Scientist: The target is an aspartyl protease from Poribacteria bacterium: MRHTTEIKLVNLRDILLVEIGAMNPEDVRRLTIEDALVDTGATRLRLPTSLIEHLGLTPVDTRSARTATGIVERTLYSEVEYTLLERSSTIRVTDLPEGSPVLIGHMLLEELDLCVDMKRGLIYNPTHGDDWIEEQL

The starting minibinder is: DLKEFIKEEMEEIPPYNKKYLKLFLKFLIEAYKEWEENNEGKDLKEFVDKKKKEFYEKYKAEFDKDLEEDEEEQ

Structure prediction before any mutation:
């Protein structure tokens, strides 16, 4: 079953520049993706290149990744701040061909302590309201 | 101007994670203040580039970890 959810993305560097008064808040690069696909087979957040460019993320490395069909090349980009189900963290981004859906890999859920209920098509917090680890500064 | 300098430097080298971005920001502010106090006619960029080497050496292991991702799945 296909599971999609809303994810909000914000350029992390832009937010920090706003905090010190070096950038106007209206200039912060951000996106809301209404139908990002939850794909627990993927590790990280994956975006088509056009969205990466819009967010102003910069390439930091190109890596070979082992897949079931062989070795492919991927470009790793700087971290983005993401918000999923009112929780936020940061994650590195890798690219996708244009026309691909945005992919939410399992690390995004793990960083927020979220689980997937495949029967209900839901992402939920499995704990009984435990506090979130918020300090990453 | 400090704000313009920081904006330019933050565009060039994106540390992998938020923790490093904040540490880098603090480093830039301190380096700018040091340069300003010892205004010897030296170019600001050159002065700071020298100190950036020290910053990266201090955090080298953590930067290298950020670049070592080699698995798509767990």
């Amino acid at each position: 079953m296909r599971h999609t959810t809303e994810i909000k993305l914000v350029n992390l560097r832009d937010i920090l520049l706003v905090e010190i008064g070096a950038m106007n808040p209206e200039d912060v690069r951000r996106l809301t993706i209404e139908d990002a696909l939850v794909d627990t087979g993927a590790t990280r957040l994956r975006l088509p290149t056009s969205l990466i460019e819009h967010l102003g993320l910069t390439p930091v490395d190109t890596r070979s990744a082992r897949t079931a069909t062989g070795i492919v090349e991927r470009t790793l980009y700087s971290e983005v701040e993401y918000t999923l189900l009112e929780r936020s963290s940061t994650i590195r981004v890798t690219d996708l061909p244009e026309g691909s859906p945005v992919l939410i890999g399992h690390m995004l859920l793990e960083e927020l302590d979220l689980c997937v209920d495949m029967k209900r098509g839901l992402i939920y917090n499995p704990t009984h309201g435990d506090d979130w680890i918020e300090e990453q500064l | 101007d400090l704000k313009e300098f920081i904006k330019e430097e933050m565009e060039e080298i994106p540390p992998y994670n938020k923790k490093y971005l904040k540490l880098f920001l603090k480093f830039l502010i301190e380096a700018y203040k040091e340069w300003e106090e010892n205004n010897e006619g030296k170019d600001l960029k050159e002065f700071v580039d020298k100190k950036k080497k020290e910053f990266y050496e201090k955090y080298k292991a953590e930067f290298d970890k950020d670049l070592e991702e080699d698995e798509e799945e767990q």

Every structure and binding outcome here is computed rather than measured.

What does E71L, in the binder's third helix, do?

Colleague: Predicted binding is improved, and this candidate becomes the parent, the design that further replacements build on. E71 has no steady partner, whereas leucine rests against target D61, R63 and L76, probably suiting their nonpolar portions. The pose shifts, and binder P15 and D70 gain backbone hydrogen bonds to target R92 and R44, respectively.

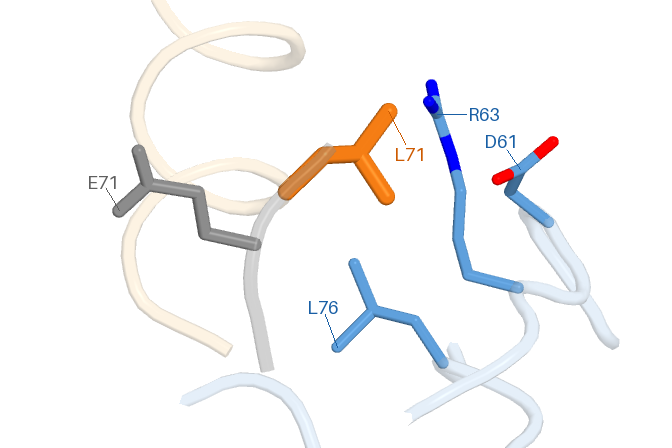
E71L by target D61, R63 and L76, with the old binder overlaid on the new pose (old side chain gray, new orange, target blue). Dashes in these pictures mark polar contacts in a single prediction; some don't hold up in repeat predictions, and the text doesn't count them.

Scientist: What about Y59K, D70E and L71E, all in that helix?

Colleague: The candidate comes out behind in the prediction. E70 keeps the salt bridges to target R44 and R92, and position 59 stays uninvolved. E71 only grazes target R63, so losing leucine's packing is the likely cost.

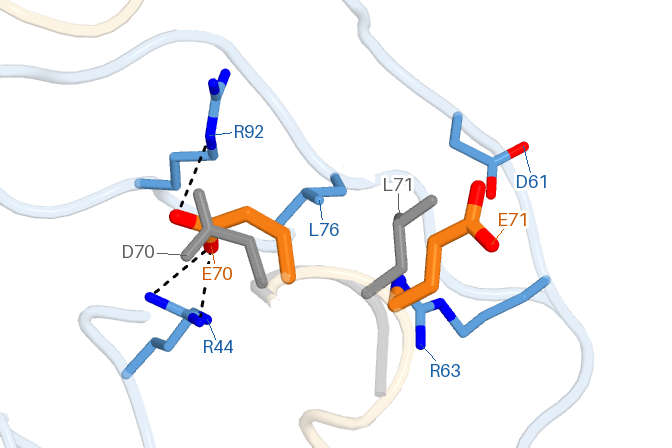
D70E and L71E with target R44, D61, R63, L76 and R92.

Scientist: And L71E alongside Y56D and D66E?

Colleague: Predicted binding is reduced. Positions 56 and 66, also in helix 3, have no lasting contact before or after. E71 still meets target R63 but gives up D61 and L76.

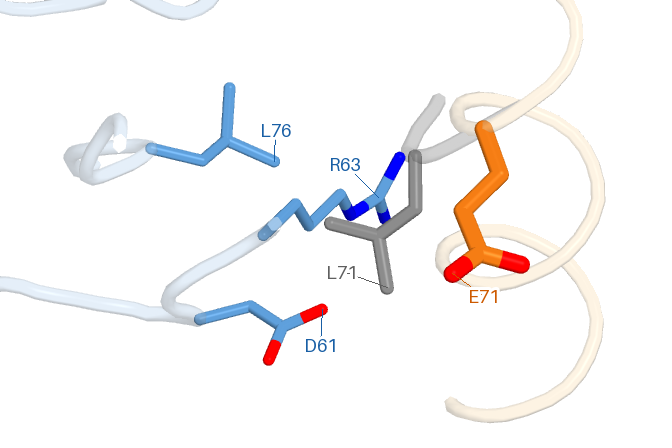
L71E beside target D61, R63 and L76.

Scientist: Suppose the combination is Y56D, D70E and L71E?

Colleague: That is computed to be unfavorable, so L71 stays. E71 forms a salt bridge with target R63 but sits near the target's negative D61, which may offset it. E70 also loses the salt bridge to target R92, while D56 finds no partner.

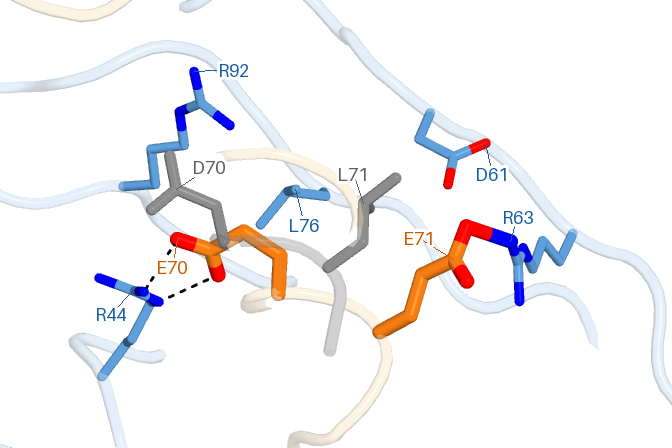
D70E and L71E among target R44, D61, R63, L76 and R92.

Scientist: How does K3V fare, in helix 1?

Colleague: It falls behind in the prediction. Lysine lies against target G21 and A22 and hydrogen-bonds to the G21 backbone. Valine's short, nonpolar side chain keeps only A22 and cannot donate that bond, which plausibly explains the decline.

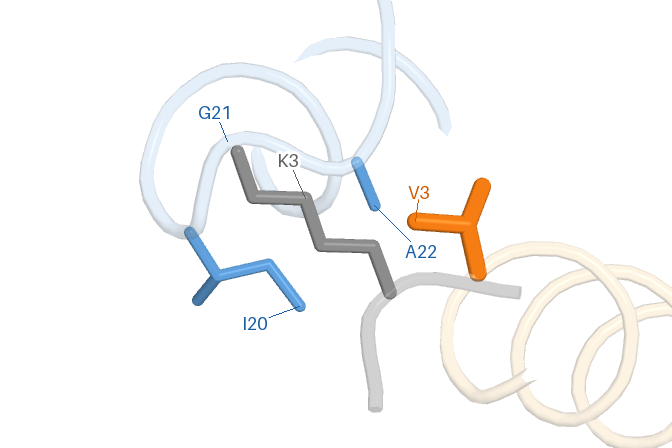
K3V near target I20, G21 and A22.

Scientist: What about K7L, L25W and L71W, one in each helix?

Colleague: Predicted binding is greatly reduced. L7 keeps target L17 but loses A22, and W25 still meets target I20. W71 reaches further, adding target T62 and R74 and a hydrogen bond to D61, yet binder P15 loses target V60 and R92. The added bulk may disturb the fit, though no single replacement can be blamed.

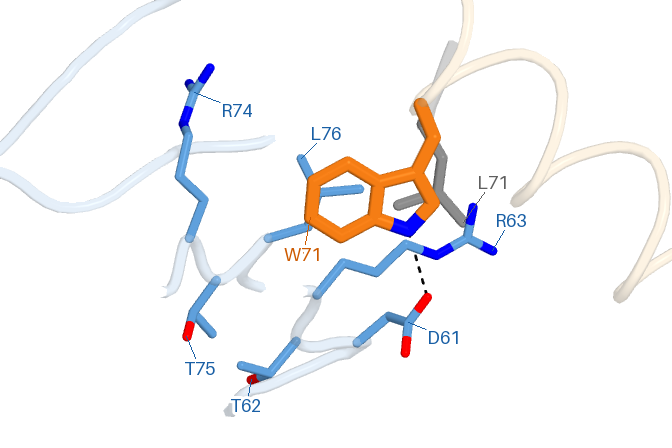
L71W with target D61, T62, R63, R74, T75 and L76.

Scientist: And K3R, K7E and E11D, all in helix 1?

Colleague: They come out far behind, with no reliable binding position predicted. In the parent, K3 and K7 cover target L17, G21 and A22, while E11 only brushes target R13. Disrupting those lysine contacts may be responsible.

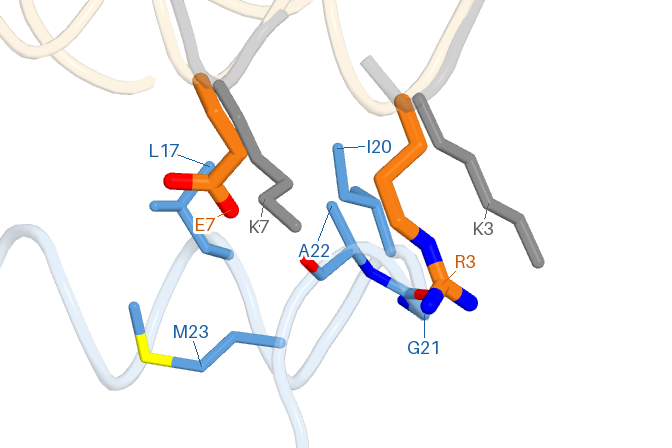
K3R and K7E overlaid on the parent's pose, by target L17, I20, G21, A22 and M23.

Scientist: What does L67N do in helix 3?

Colleague: It is computed to be unfavorable. Leucine's contact with target V60 is traded for a hydrogen bond to target R92. That bond, competing with water, apparently fails to repay the lost packing.

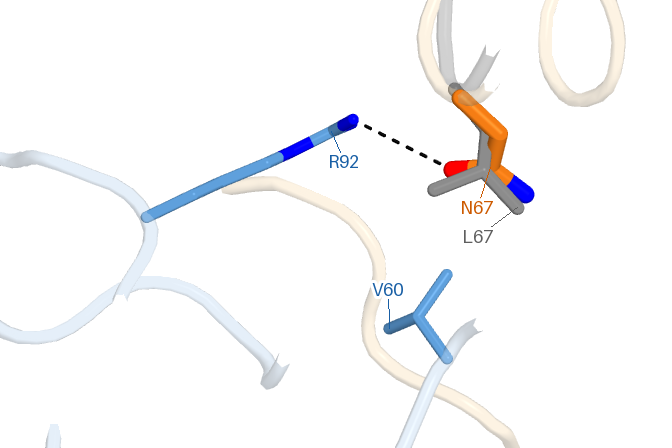
L67N by target V60 and R92, with the old binder overlaid on the new pose.

Scientist: How about K18R and L25K in helix 2, with D70G?

Colleague: Predicted binding is sharply reduced, and the binder cannot be placed with confidence. The parent's K18 engages target L12, E79, E81 and T90, and its L25 covers target I20. Putting charge beside I20 could hurt, as could removing the carboxylate that pairs with target R44 and R92.

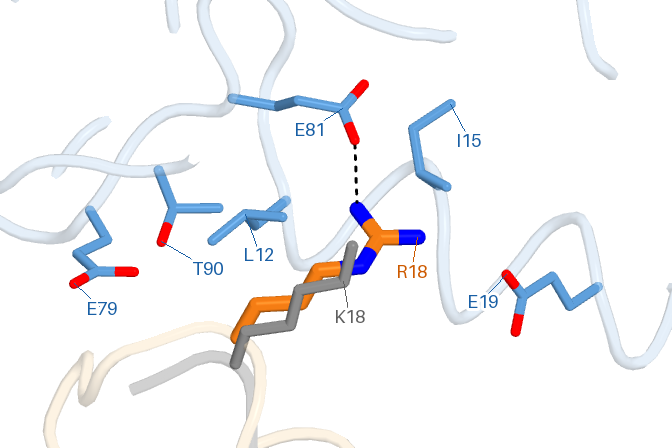
K18R with target L12, I15, E19, E79, E81 and T90.

Scientist: And K22R alone, in helix 2?

Colleague: It comes out behind in the prediction. Arginine keeps the contact with target L16 and adds a salt bridge to target E19. However, the pose shifts, and binder K3, P15 and N17 lose contacts, so the rearrangement may cost more than it gains.

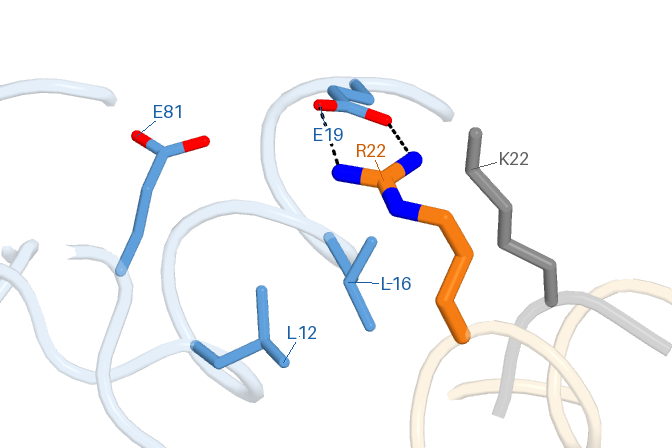
K22R near target L12, L16, E19 and E81.

Scientist: What happens with L67Q, D70V and L71K?

Colleague: Predicted binding is reduced. In a shifted pose, Q67 leaves target V60, and K71 holds only target R63. V70 takes over target D61 and L76 but cannot pair with the arginines, suggesting that this packing is insufficient compensation.

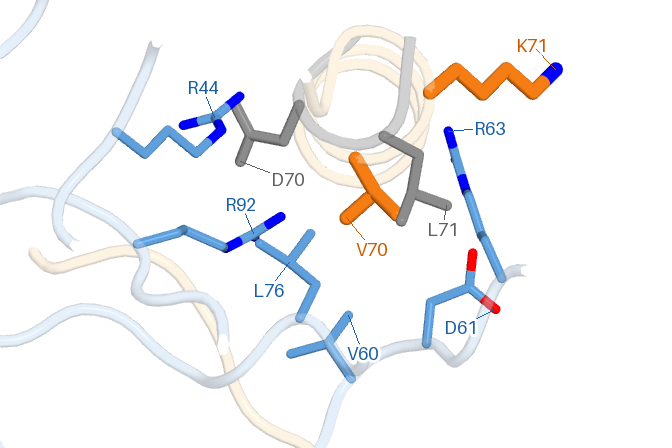
D70V and L71K with target R44, V60, D61, R63, L76 and R92.

Scientist: And replacing three lysines, with K3S, K7N and K18V?

Colleague: That is computed to be strongly unfavorable, and no dependable pose emerges. These shorter, neutral side chains probably cannot reproduce lysine's long reach, and valine cannot keep binder K18's salt bridge to target E81. Their separate effects are unknown.

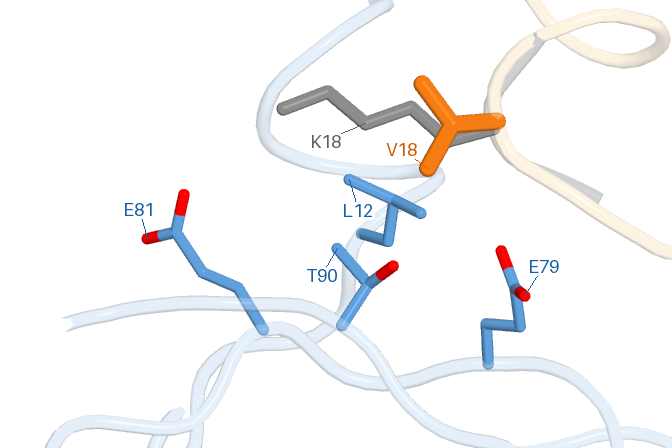
K18V beside target L12, E79, E81 and T90.

Scientist: What about I6M in helix 1, Y16W in the following loop, and K18Y?

Colleague: The candidate falls behind in the prediction. M6 still meets target I20, and W16 still only skims target R92. Y18 keeps target L12 and E79 and adds L16, but loses T90 and the E81 salt bridge, which may matter more.

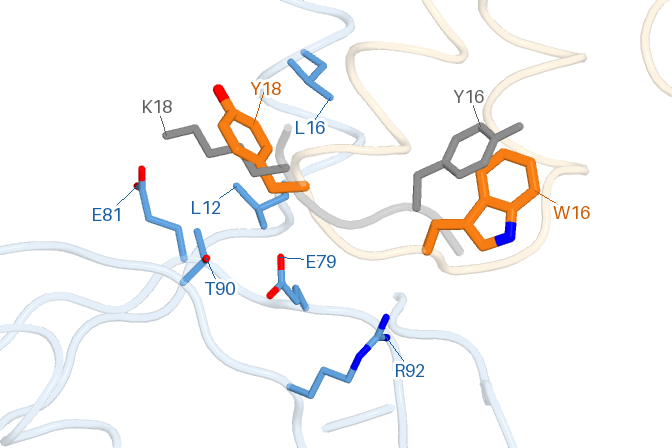
K18Y and Y16W with target L12, L16, E79, E81, T90 and R92.

Scientist: How do L2Y, in helix 1, and D70E fare together?

Colleague: Predicted binding is improved, making this the parent. Y2 lightly touches target I20, where leucine had no steady contact. E70 keeps the backbone bond to target R44 and the salt bridge to R92, though it nears the target's negative E79. Contacts elsewhere are both gained and lost, leaving no clear explanation.

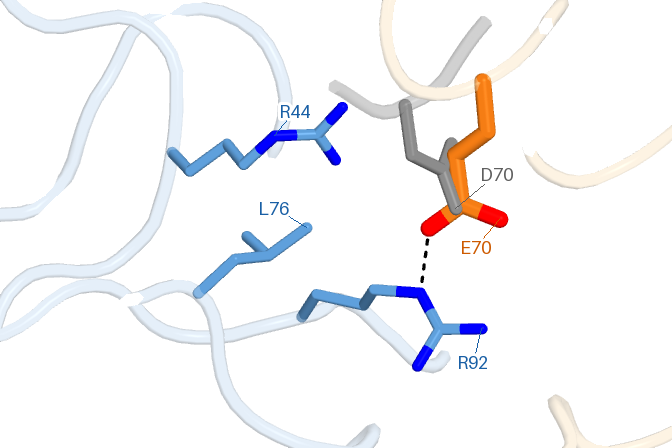
D70E near target R44, L76 and R92.

Scientist: What about I13P and P14N in the first loop, with E68K in helix 3?

Colleague: They come out ahead in the prediction and are carried forward. None of the old residues has a steady partner. Now P13 rests on target T58 and N14 brushes target V60, while K68 stays free. Binder E11 and D66 gain salt bridges to target R13 and R92, respectively. A reshaped loop may help, but its effect isn't isolated.

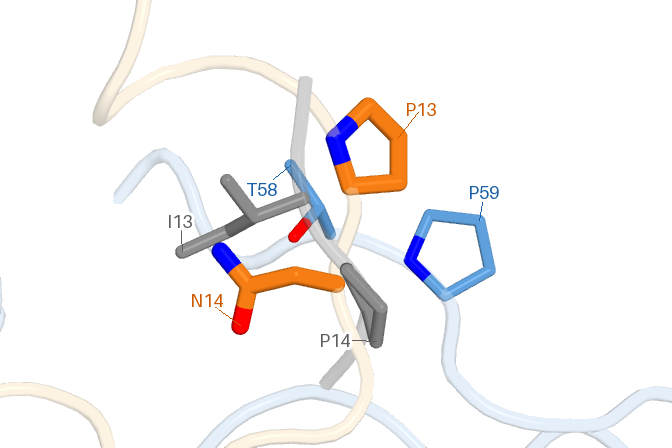
I13P and P14N by target T58 and P59, with the old binder overlaid on the new pose.

Scientist: And E11D, L25F and E70D?

Colleague: Predicted binding is reduced. D11 keeps the salt bridge to target R29 but loses R13. D70 still pairs with target R44 and R92 but no longer packs against them or L76. F25 meets target L16 and I20 just as leucine does, so the shorter acids may be the problem here.

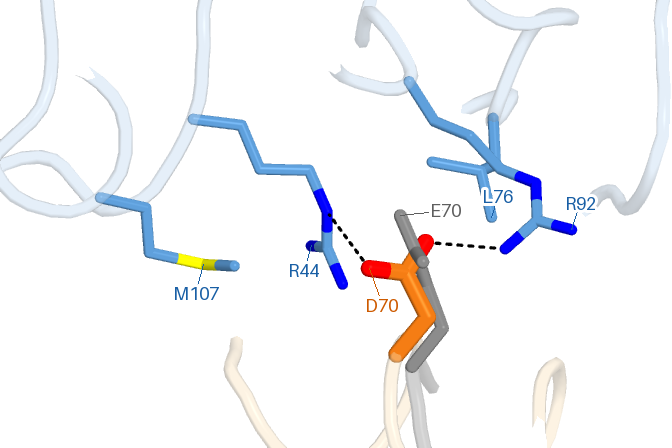
E70D with target R44, L76, R92 and M107.

Scientist: What about E40P, in the second loop, with Y56D and D66E?

Colleague: Predicted binding is essentially unchanged, and the parent stays. Positions 40 and 56 make no steady contact either way. E66 loses the salt bridge to target R92, which therefore seems dispensable.

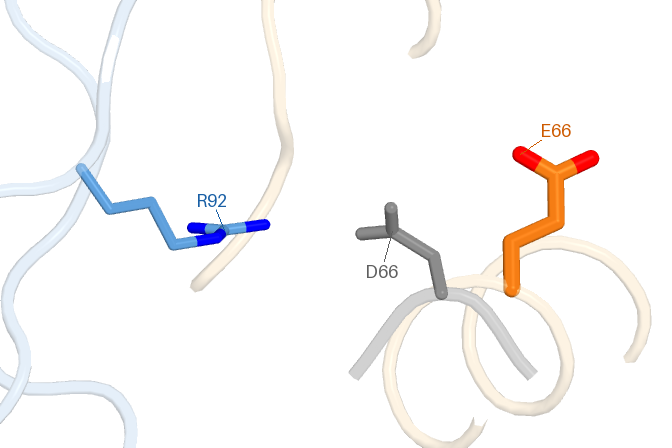
D66E near target R92.

Scientist: And K42E, in the same loop?

Colleague: It comes out about level in the prediction and isn't kept. Neither residue engages the target, presumably why reversing the charge matters little.

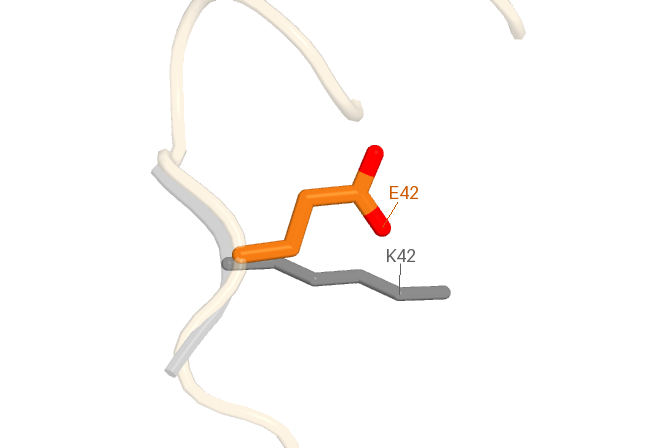
K42E, with no target residue close enough to draw.

Scientist: What do I6L, P15K and E73M do?

Colleague: They are computed to be favorable and are kept. In the first loop, K15 retains the backbone bond to target R92 and adds packing and a hydrogen bond at target V60. In helix 3, M73 trades a salt bridge with target R44 for nonpolar contact with target M107. L6 remains peripheral. Either new interaction could account for the gain.

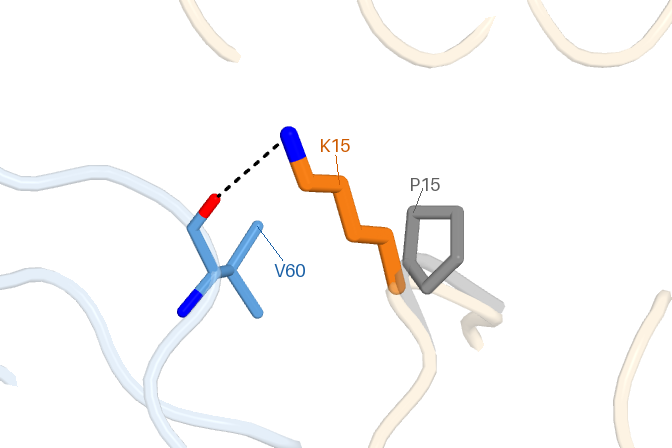
P15K beside target V60.

Scientist: Which design is best overall?

Colleague: That last candidate, which has a confidently modelled interface and comes out far ahead of the start in the prediction. It carries L2Y, I6L, I13P, P14N, P15K, E68K, D70E, E71L and E73M: DYKEFLKEEMEEPNKYNKKYLKLFLKFLIEAYKEWEENNEGKDLKEFVDKKKKEFYEKYKAEFDKDLKEELEMQ

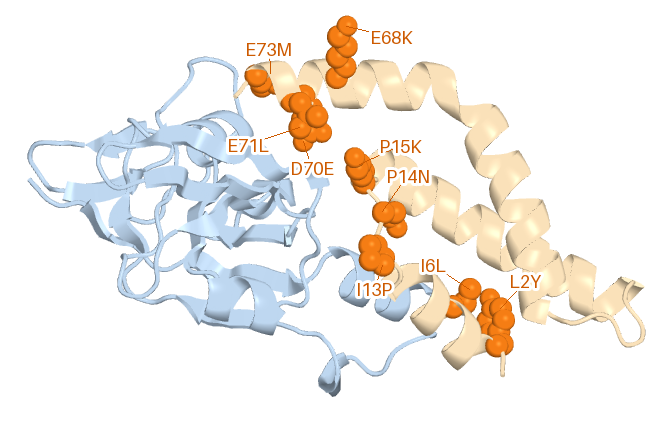
The final complex, with the target pale blue, the binder pale orange and side chains that differ from the start as orange spheres.

Scientist: So what does this target want from a binder?

Colleague: The predictions favor covering target L12, L16, L17 and I20 with nonpolar binder residues M10, L21, L25 and I29, plus the long lysine stems at 7, 18 and 22. They also favor lysine over valine at 3, leucine over asparagine at 67, and leucine over glutamate at 71, near target D61.

Less certainly, because the replacements come in groups, they favor glutamates at 11 and 70 facing the target's arginines, P13 and K15 against target T58 and V60, and M73 against target M107. They disfavor replacing several interface lysines at once, and accepting a new polar bond or a bulky ring at the expense of existing contacts.